Mutational analysis of an antibody Fv against a DUF3997 protein

The target was a DUF3997 domain-containing protein from Bacteroidaceae, possibly a single domain of it.

Target sequence: MDFGKSDVYEAGYDEHFILTKNYKEIGNSHTFNKNITEYYIIPVDNAQNHFDAQENYIGPLTKEDFDAKRKELGVSDDITFERL

Starting Fv: VH: QVQLKESGPGLVAPSQSLSITCTVSGFSLTSYSVNWVRQPPEKGLEWLGMISRSGSTNYNSALKSRLSITKDNSKSQVFLKMNSLQTDDTARYYCAMVKVLFSFGYWGQGTLVTVSA VL: NIMMTQSPSSLAVSAGEKVTMSCKSSQSLQFGDINIYFLAWYQQKPGQSPKLLIYWAKIQYSGVPDRFTGSGSGTDFTLTINSVQTEDLAVYYCHQGAQGNTFGGGTKLEIK

Predicted structure:
Amino acid sequence: MDFGKSDVYEAGYDEHFILTKNYKEIGNSHTFNKNITEYYIIPVDNAQNHFDAQENYIGPLTKEDFDAKRKELGVSDDITFERL
Amino acid sequence: QVQLKESGPGLVAPSQSLSITCTVSGFSLTSYSVNWVRQPPEKGLEWLGMISRSGSTNYNSALKSRLSITKDNSKSQVFLKMNSLQTDDTARYYCAMVKVLFSFGYWGQGTLVTVSA
Amino acid sequence: NIMMTQSPSSLAVSAGEKVTMSCKSSQSLQFGDINIYFLAWYQQKPGQSPKLLIYWAKIQYSGVPDRFTGSGSGTDFTLTINSVQTEDLAVYYCHQGAQGNTFGGGTKLEIK
């Protein structure tokens, strides 16, 4: 089992969405399983601050559910992830 | 390429109003918000307010009664108005664009406004 | 209102040394369950406009040298310059964009 110190390890975005890849937290230990990725989709079209975006994010998702939700929401395939 | 440029009066007398124009290029004001930030000489940065892509505004609560931000999307211009100037409003005034959400990725060069009798 | 406190207010180091500077927020900047923090760091060299260095607490902005790294979580954040260069002479500001926009008071970095 591989453990990390941070859960968000990759992110991508455009003017409509922020996408993240997170390591799964082991309980509330602040230790993360680097073998399990959780995905988030954050719609930002109507968000200008933390409160707006926090009410509308989607996740944690599996890879399969993330791919399906991206298609459903029309998230651009051009968003590239950058290692954090 | 994204650019922002502030144009202001330079020197203003106390009690008068300040008007500054931010002219933008390389992006649409219907797609990105613009923020105003000022910096008194040899002091730190102070956020003044913003206008969203939809035209909604938010202001620094300490200055809200004196501020008005508007824009003209077709002219690519954002306008800052500040009333009742005092000498401690002397500062360099910047406009900045949010490219990466919740961060100011592009800044203008700023325009110095001196409030002096 | 979220208050941002930076320390130290100034410091001086020799080129090649490692520098850290602190930024503390009066409330957590965590975004839901995601552990993204809408905390940015800006560099302002003498006579220049601020330039974005780090966004979301940890991500280097485009064109920023690898020696600049951001870290932290919750209310406590750090900017680190791993091997300071002479051109790094600047004031560094942290900024929260989670609720309104608040800048820290800045940390002035001088190179001996």

Residues are numbered sequentially along each chain, with antibody positions marked heavy or light. All structures and outcomes below were computed, and are plausible but untested predictions.

The starting design sat mainly on its light chain. In CDR-L1, light Phe31 and Ile34 covered a patch around target Ile42 and Tyr57, while light Phe38 and, from CDR-L3, Ala98 and Gln99 met the helix bearing target His50 and Phe51. Light Tyr55 and Trp56 joined heavy Val100 and Leu101 of CDR-H3 around target Tyr13 and Ile18. Each candidate was built from and compared with the best design so far, termed the reference.

1. Heavy V100S+L101N with light I59L was predicted to bind better. Heavy Val100 had rested on target Tyr13, and Leu101 on target Ile18 and Val44. Now heavy Ser100 hydrogen-bonded to the backbone of target Asp14 and Glu15, and Asn101 to Tyr13, suggesting that this edge suited small polar groups. Light Leu59 added target Glu82 to its contact with Leu84. The candidate became the reference.

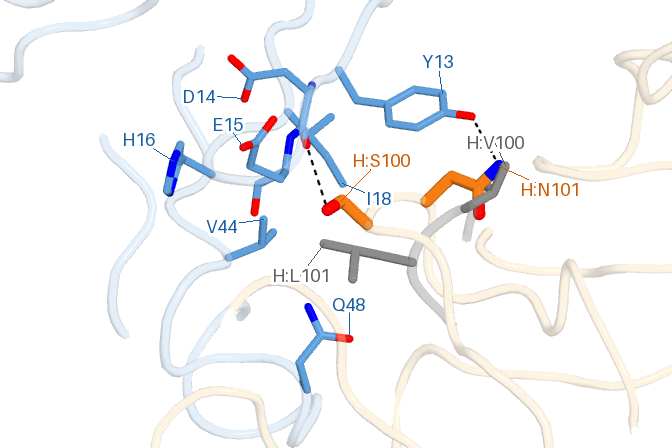
Heavy V100S and L101N near target Tyr13, Asp14 and Glu15, with old side chains gray, new ones orange and target residues blue. In every panel, a dashed line is a polar contact in that particular model; the text goes by what most predictions agree on, which may be fewer bonds.

2. Heavy K99D with light I36K+Q99Y was strongly disfavored by the calculation. Heavy Lys99 had lain against target Tyr13, and light Ile36 and Gln99 had grazed target Val8 and His50, respectively. No reliable pose emerged, so the cause remained uncertain, although a lysine beside a largely nonpolar surface may have been costly.

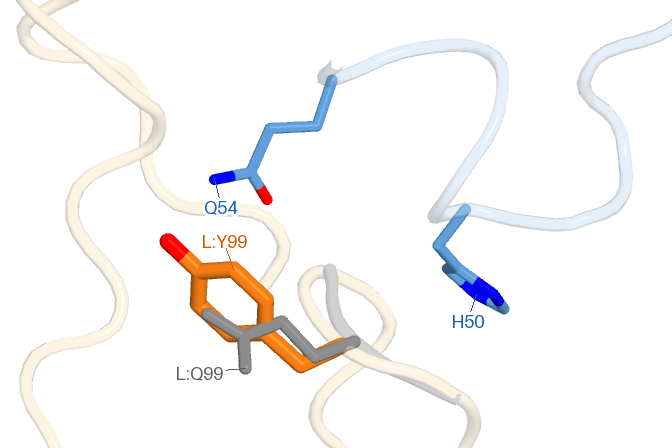
Light Q99Y near target His50 and Gln54, with the candidate laid onto the reference pose.

3. For heavy M50Q+N58L+S100N, predicted binding was reduced. Heavy Gln50 lost most of the methionine's contact with target Gln48, which heavy Leu58 took up, and heavy Asn100 kept the serine's hydrogen bonds. The pose shifted, but these exchanges did not clearly explain the decline.

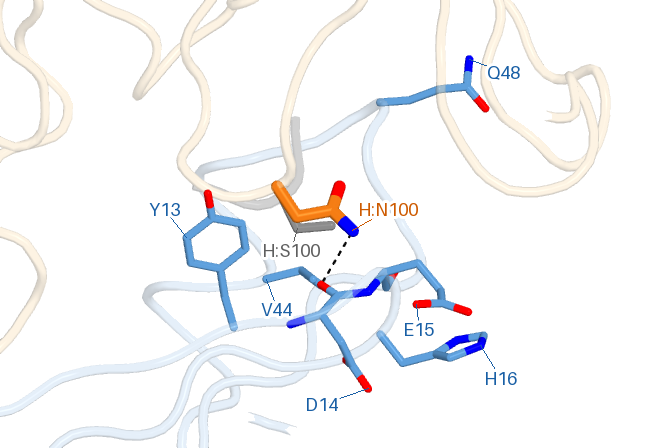
Heavy S100N beside target Asp14 and Glu15.

4. Predicted affinity rose with heavy F102G and light N35S+K58S+A98F. Light Ala98 had only brushed the target helix, whereas Phe98 lay against target His50, Phe51 and Gln54 and formed backbone hydrogen bonds with the first two. Heavy Gly102 gave up the phenylalanine's packing on target Ile18, Val44 and His50, perhaps letting the helix settle closer. Light Ser35 kept the bonding to target Asp7, and light position 58 stayed peripheral. All four mutations were carried forward.

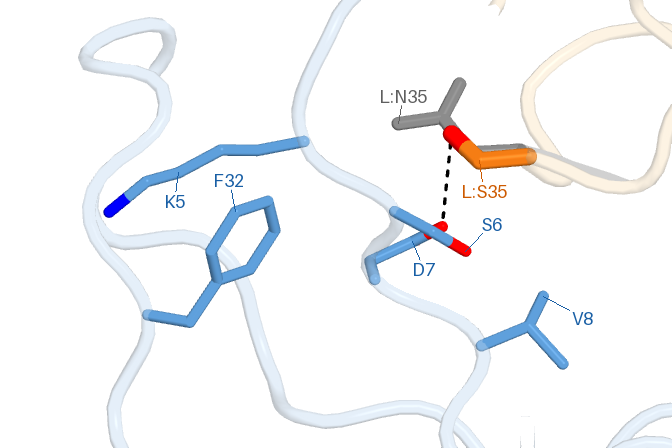
Light N35S beside target Ser6 and Asp7.

5. Heavy T57A with light F31G+S35H was predicted to impair binding. Light Phe31 had spanned target Ile42, His50, Ala53, Gln54 and Tyr57, whereas glycine scarcely reached Gln54; losing this hydrophobic cover was the likeliest cause. Light His35 still bonded to target Asp7, but heavy position 57 lost its backbone hydrogen bond to target Gln48.

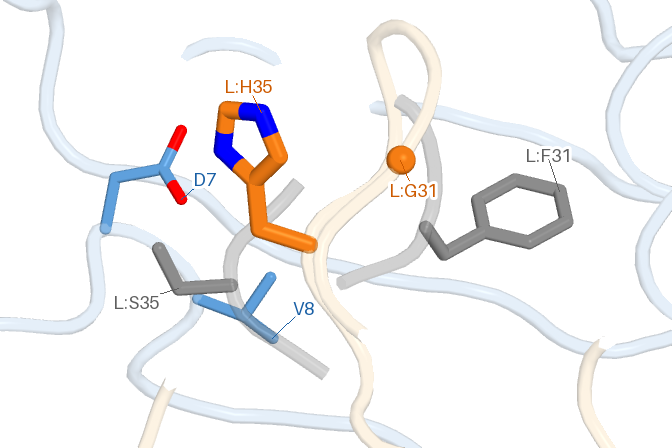
Light F31G and S35H with target Asp7 and Val8, the reference binder laid onto the new pose.

6. Light I36H+F38W+S58G was predicted to bind far worse. Light Phe38 had contacted target Ile18 and His50, while the other two positions met the target only faintly. Tryptophan may have been too large for that space, but without a dependable pose this was conjecture.

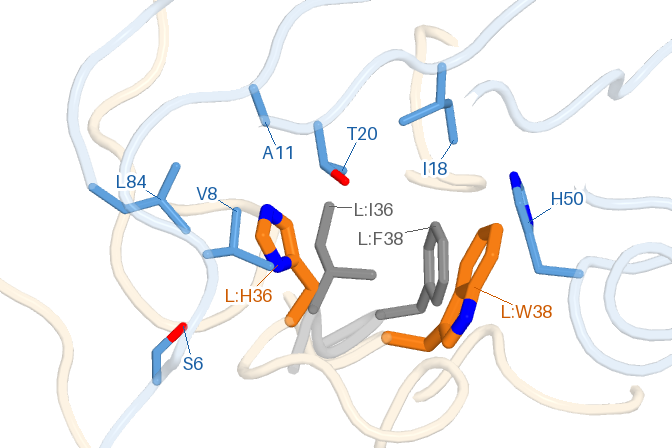
Light I36H and F38W near target Val8, Ile18 and His50, with the candidate laid onto the reference pose.

7. The calculation disfavored heavy S56N with light I34F+L59F+G100A. Both phenylalanines kept their predecessors' contacts, light Phe34 adding target Lys5 and Val8, and light Phe59 target Ala11. However, heavy Asn56 left target Gln48, light Ala100 made no stable contact, heavy Arg53 and Ser100 lost their bonds to the target Glu15 backbone, and light Asp33 approached the like-charged target Asp2. The extra bulk may have disturbed polar contacts elsewhere.

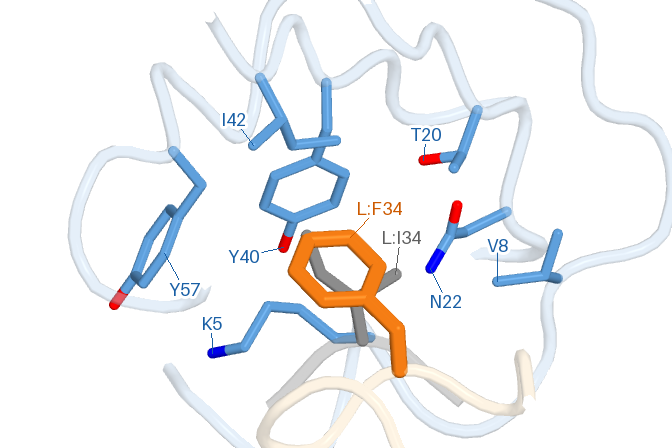
Light I34F among target Val8, Thr20, Tyr40, Ile42 and Tyr57.

8. With heavy R53N+S56L and light F98Y, predicted binding was essentially unchanged. Heavy Asn53 lost the arginine's salt bridge to target Asp45 and its bond to the Glu15 backbone, while heavy Leu56 stayed on target Gln48. Light Tyr98 preserved the phenylalanine's contacts and added a hydrogen bond to target Gln54. Gains and losses may have cancelled, and the reference was retained.

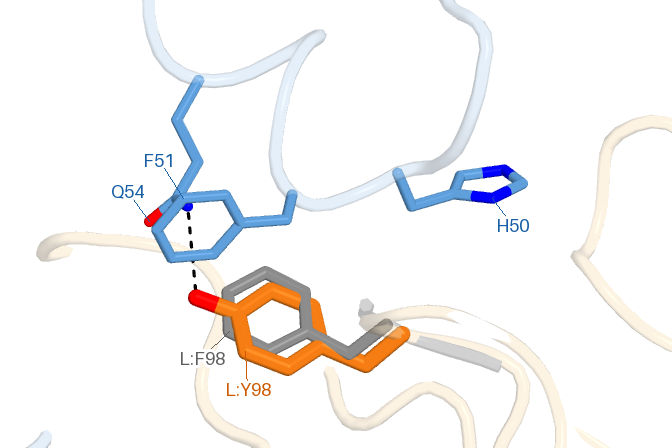
Light F98Y against target His50, Phe51 and Gln54.

9. Predicted affinity fell sharply for heavy N101I with light I34L+F98K. Heavy Ile101 traded the hydrogen bond to target Tyr13 for packing on Ile18 and Val44, and light Leu34 no longer reached target Thr20 or Tyr57. Light Lys98 lost the ring's packing and the backbone bonds to the helix. The pose moved, probably because several anchors weakened together.

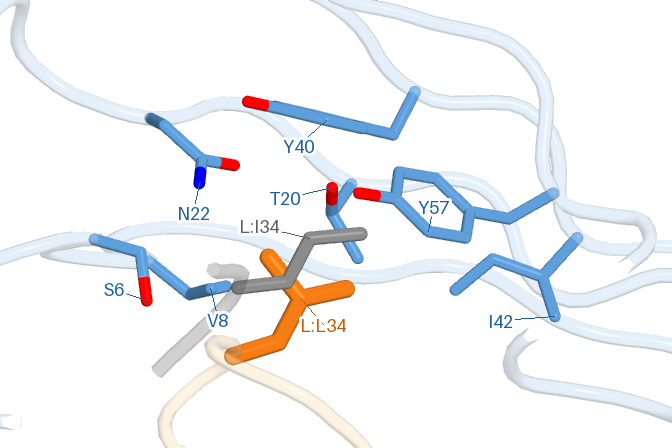
Light I34L near target Thr20, Tyr40, Ile42 and Tyr57.

10. Heavy S56I with light S35N+F98Y was predicted to impair binding severely. Heavy Ile56 lost target Gln48, and light Asn35 still bonded to target Asp7. Light Tyr98 again bonded to target Gln54 but lacked the backbone bond to His50. These modest differences did not account for so large a drop, particularly since the same tyrosine had been tolerated in candidate 8.

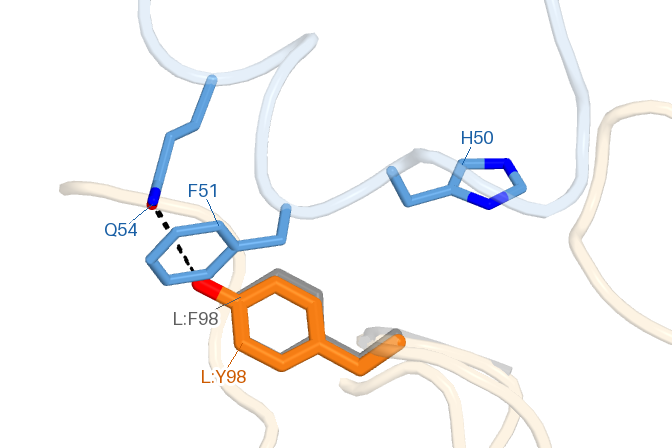
Light F98Y beside target His50, Phe51 and Gln54.

11. Predicted binding was improved by heavy S52T with light Q99N+N101P. The shorter amide of light Asn99 kept the contact with target Phe51 and gained a hydrogen bond to Asn49. Light position 101 had no stable target contact before or after, though proline may have stiffened CDR-L3. Heavy Thr52 grazed target Gln48 as heavy Ser56 withdrew from it. This candidate replaced the reference.

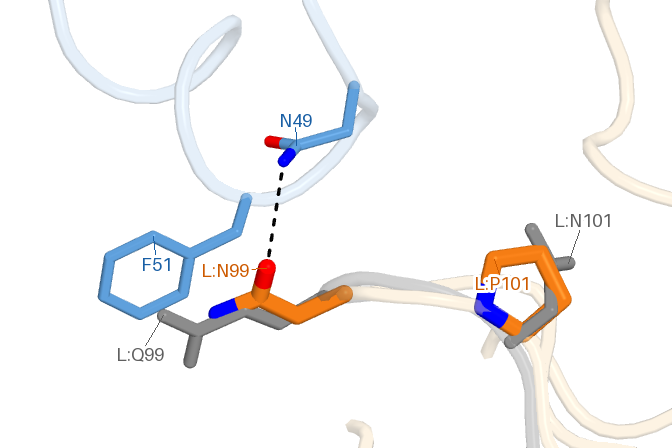
Light Q99N and N101P with target Asn49 and Phe51.

12. Heavy Y32I+S100N with light Y55D+F98W was predicted to bind much worse. Heavy Ile32 and light Asp55 lost the tyrosines' packing on target Glu15 and Tyr13, respectively. In a shifted pose, heavy Asn100 kept its bond to Glu15 but not those to target Asp14 and His50, and light Trp98 held His50 but not Phe51 or Gln54. Heavy Lys99 and Asn101 also lost interactions with Tyr13, suggesting that the cluster around it had come apart.

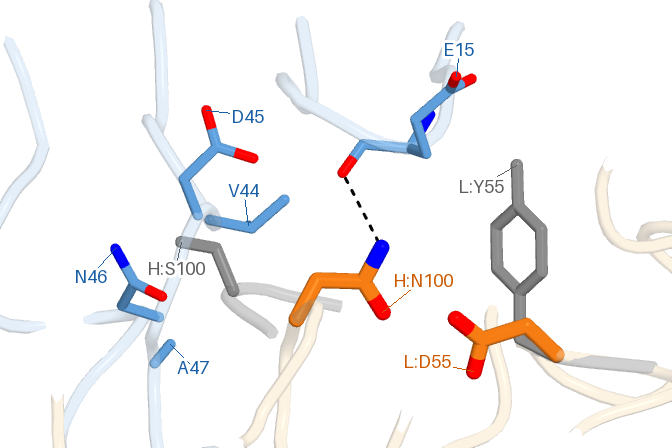
Heavy S100N and light Y55D with target Glu15 and Val44, the reference binder laid onto the new pose.

13. The calculation strongly disfavored heavy N101L+G102F with light F98A+N99Q. These mutations restored the starting residues. Heavy Phe102 regained target Ile18 and Val44, but heavy Leu101 could not hydrogen-bond to target Tyr13, and light Ala98 and Gln99 only skimmed the helix. The result supported the four replaced residues as a group, without separating their contributions.

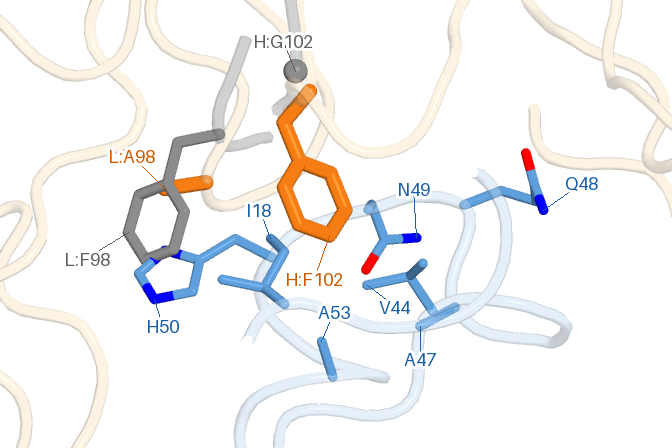
Heavy G102F and light F98A around target Ile18, Val44 and His50.

14. For heavy G102R with light F38Y+Y55N+F98R, predicted affinity fell steeply. The pose shifted: light Tyr38 and Arg98 left target His50 and paired with target Glu55, heavy Arg102 bonded to target Asn46 and the Phe51 backbone, and light Asn55 kept little contact with target Tyr13. The new polar bonds, including a salt bridge, apparently could not replace the aromatic packing.

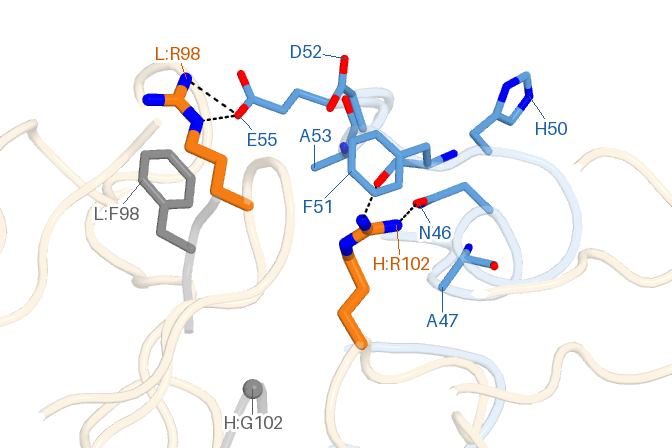
Heavy G102R and light F98R near target Asn46, Phe51, Ala53 and Glu55.

15. Heavy S54T with light I36L+Y37N was predicted to improve binding. Light Ile36 had rested on target Val8 and Thr20, whereas leucine made fainter contacts extending to Ala11, Ile18 and Leu84. Light Asn37 lost the tyrosine's marginal contact with target Lys5, and heavy position 54 stayed clear of the target. The contacts offered no evident reason for the gain. All three mutations were kept.

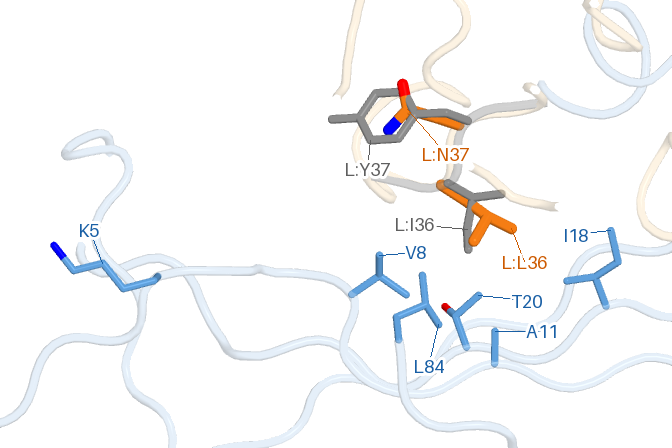
Light I36L and Y37N near target Lys5, Val8 and Thr20.

Candidate 15, which accumulated the mutations of candidates 1, 4 and 11, was the best overall. It had a confidently modelled interface and was predicted to bind far better than the starting design.

Final Fv: VH: QVQLKESGPGLVAPSQSLSITCTVSGFSLTSYSVNWVRQPPEKGLEWLGMITRTGSTNYNSALKSRLSITKDNSKSQVFLKMNSLQTDDTARYYCAMVKSNGSFGYWGQGTLVTVSA VL: NIMMTQSPSSLAVSAGEKVTMSCKSSQSLQFGDISLNFLAWYQQKPGQSPKLLIYWASLQYSGVPDRFTGSGSGTDFTLTINSVQTEDLAVYYCHQGFNGPTFGGGTKLEIK

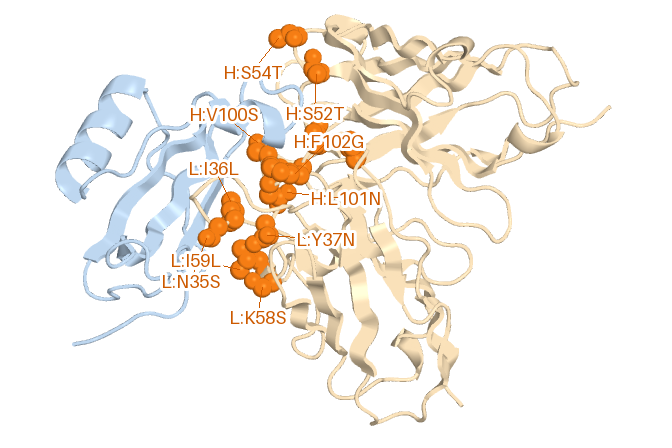
The final complex, with the target pale blue, the binder pale orange and side chains differing from the start as orange spheres.

Because mutations always came in groups, preferences at single positions remained inferences. At the target helix bearing His50 and Phe51, the predictions favored phenylalanine at light 38 and 98, asparagine at light 99 to reach target Asn49, and glycine at heavy 102. On the patch around target Ile42 and Tyr57, they favored the hydrophobic light Phe31 and Ile34. Around target Tyr13, they favored aromatic light Tyr55 and Trp56 alongside heavy Lys99 and a hydrogen-bonding heavy Asn101, with the small heavy Ser100 engaging the backbone of target Asp14 and Glu15. Aliphatic residues at light 36 and 59 completed the rim.

The calculation disfavored combinations that removed rings from light 31 or 55, placed alanine, a basic residue or tryptophan at light 98, enlarged light 38, or made heavy 101 aliphatic again. Added bulk or a new salt bridge was not predicted to help when the existing aromatic packing or backbone hydrogen bonds were lost.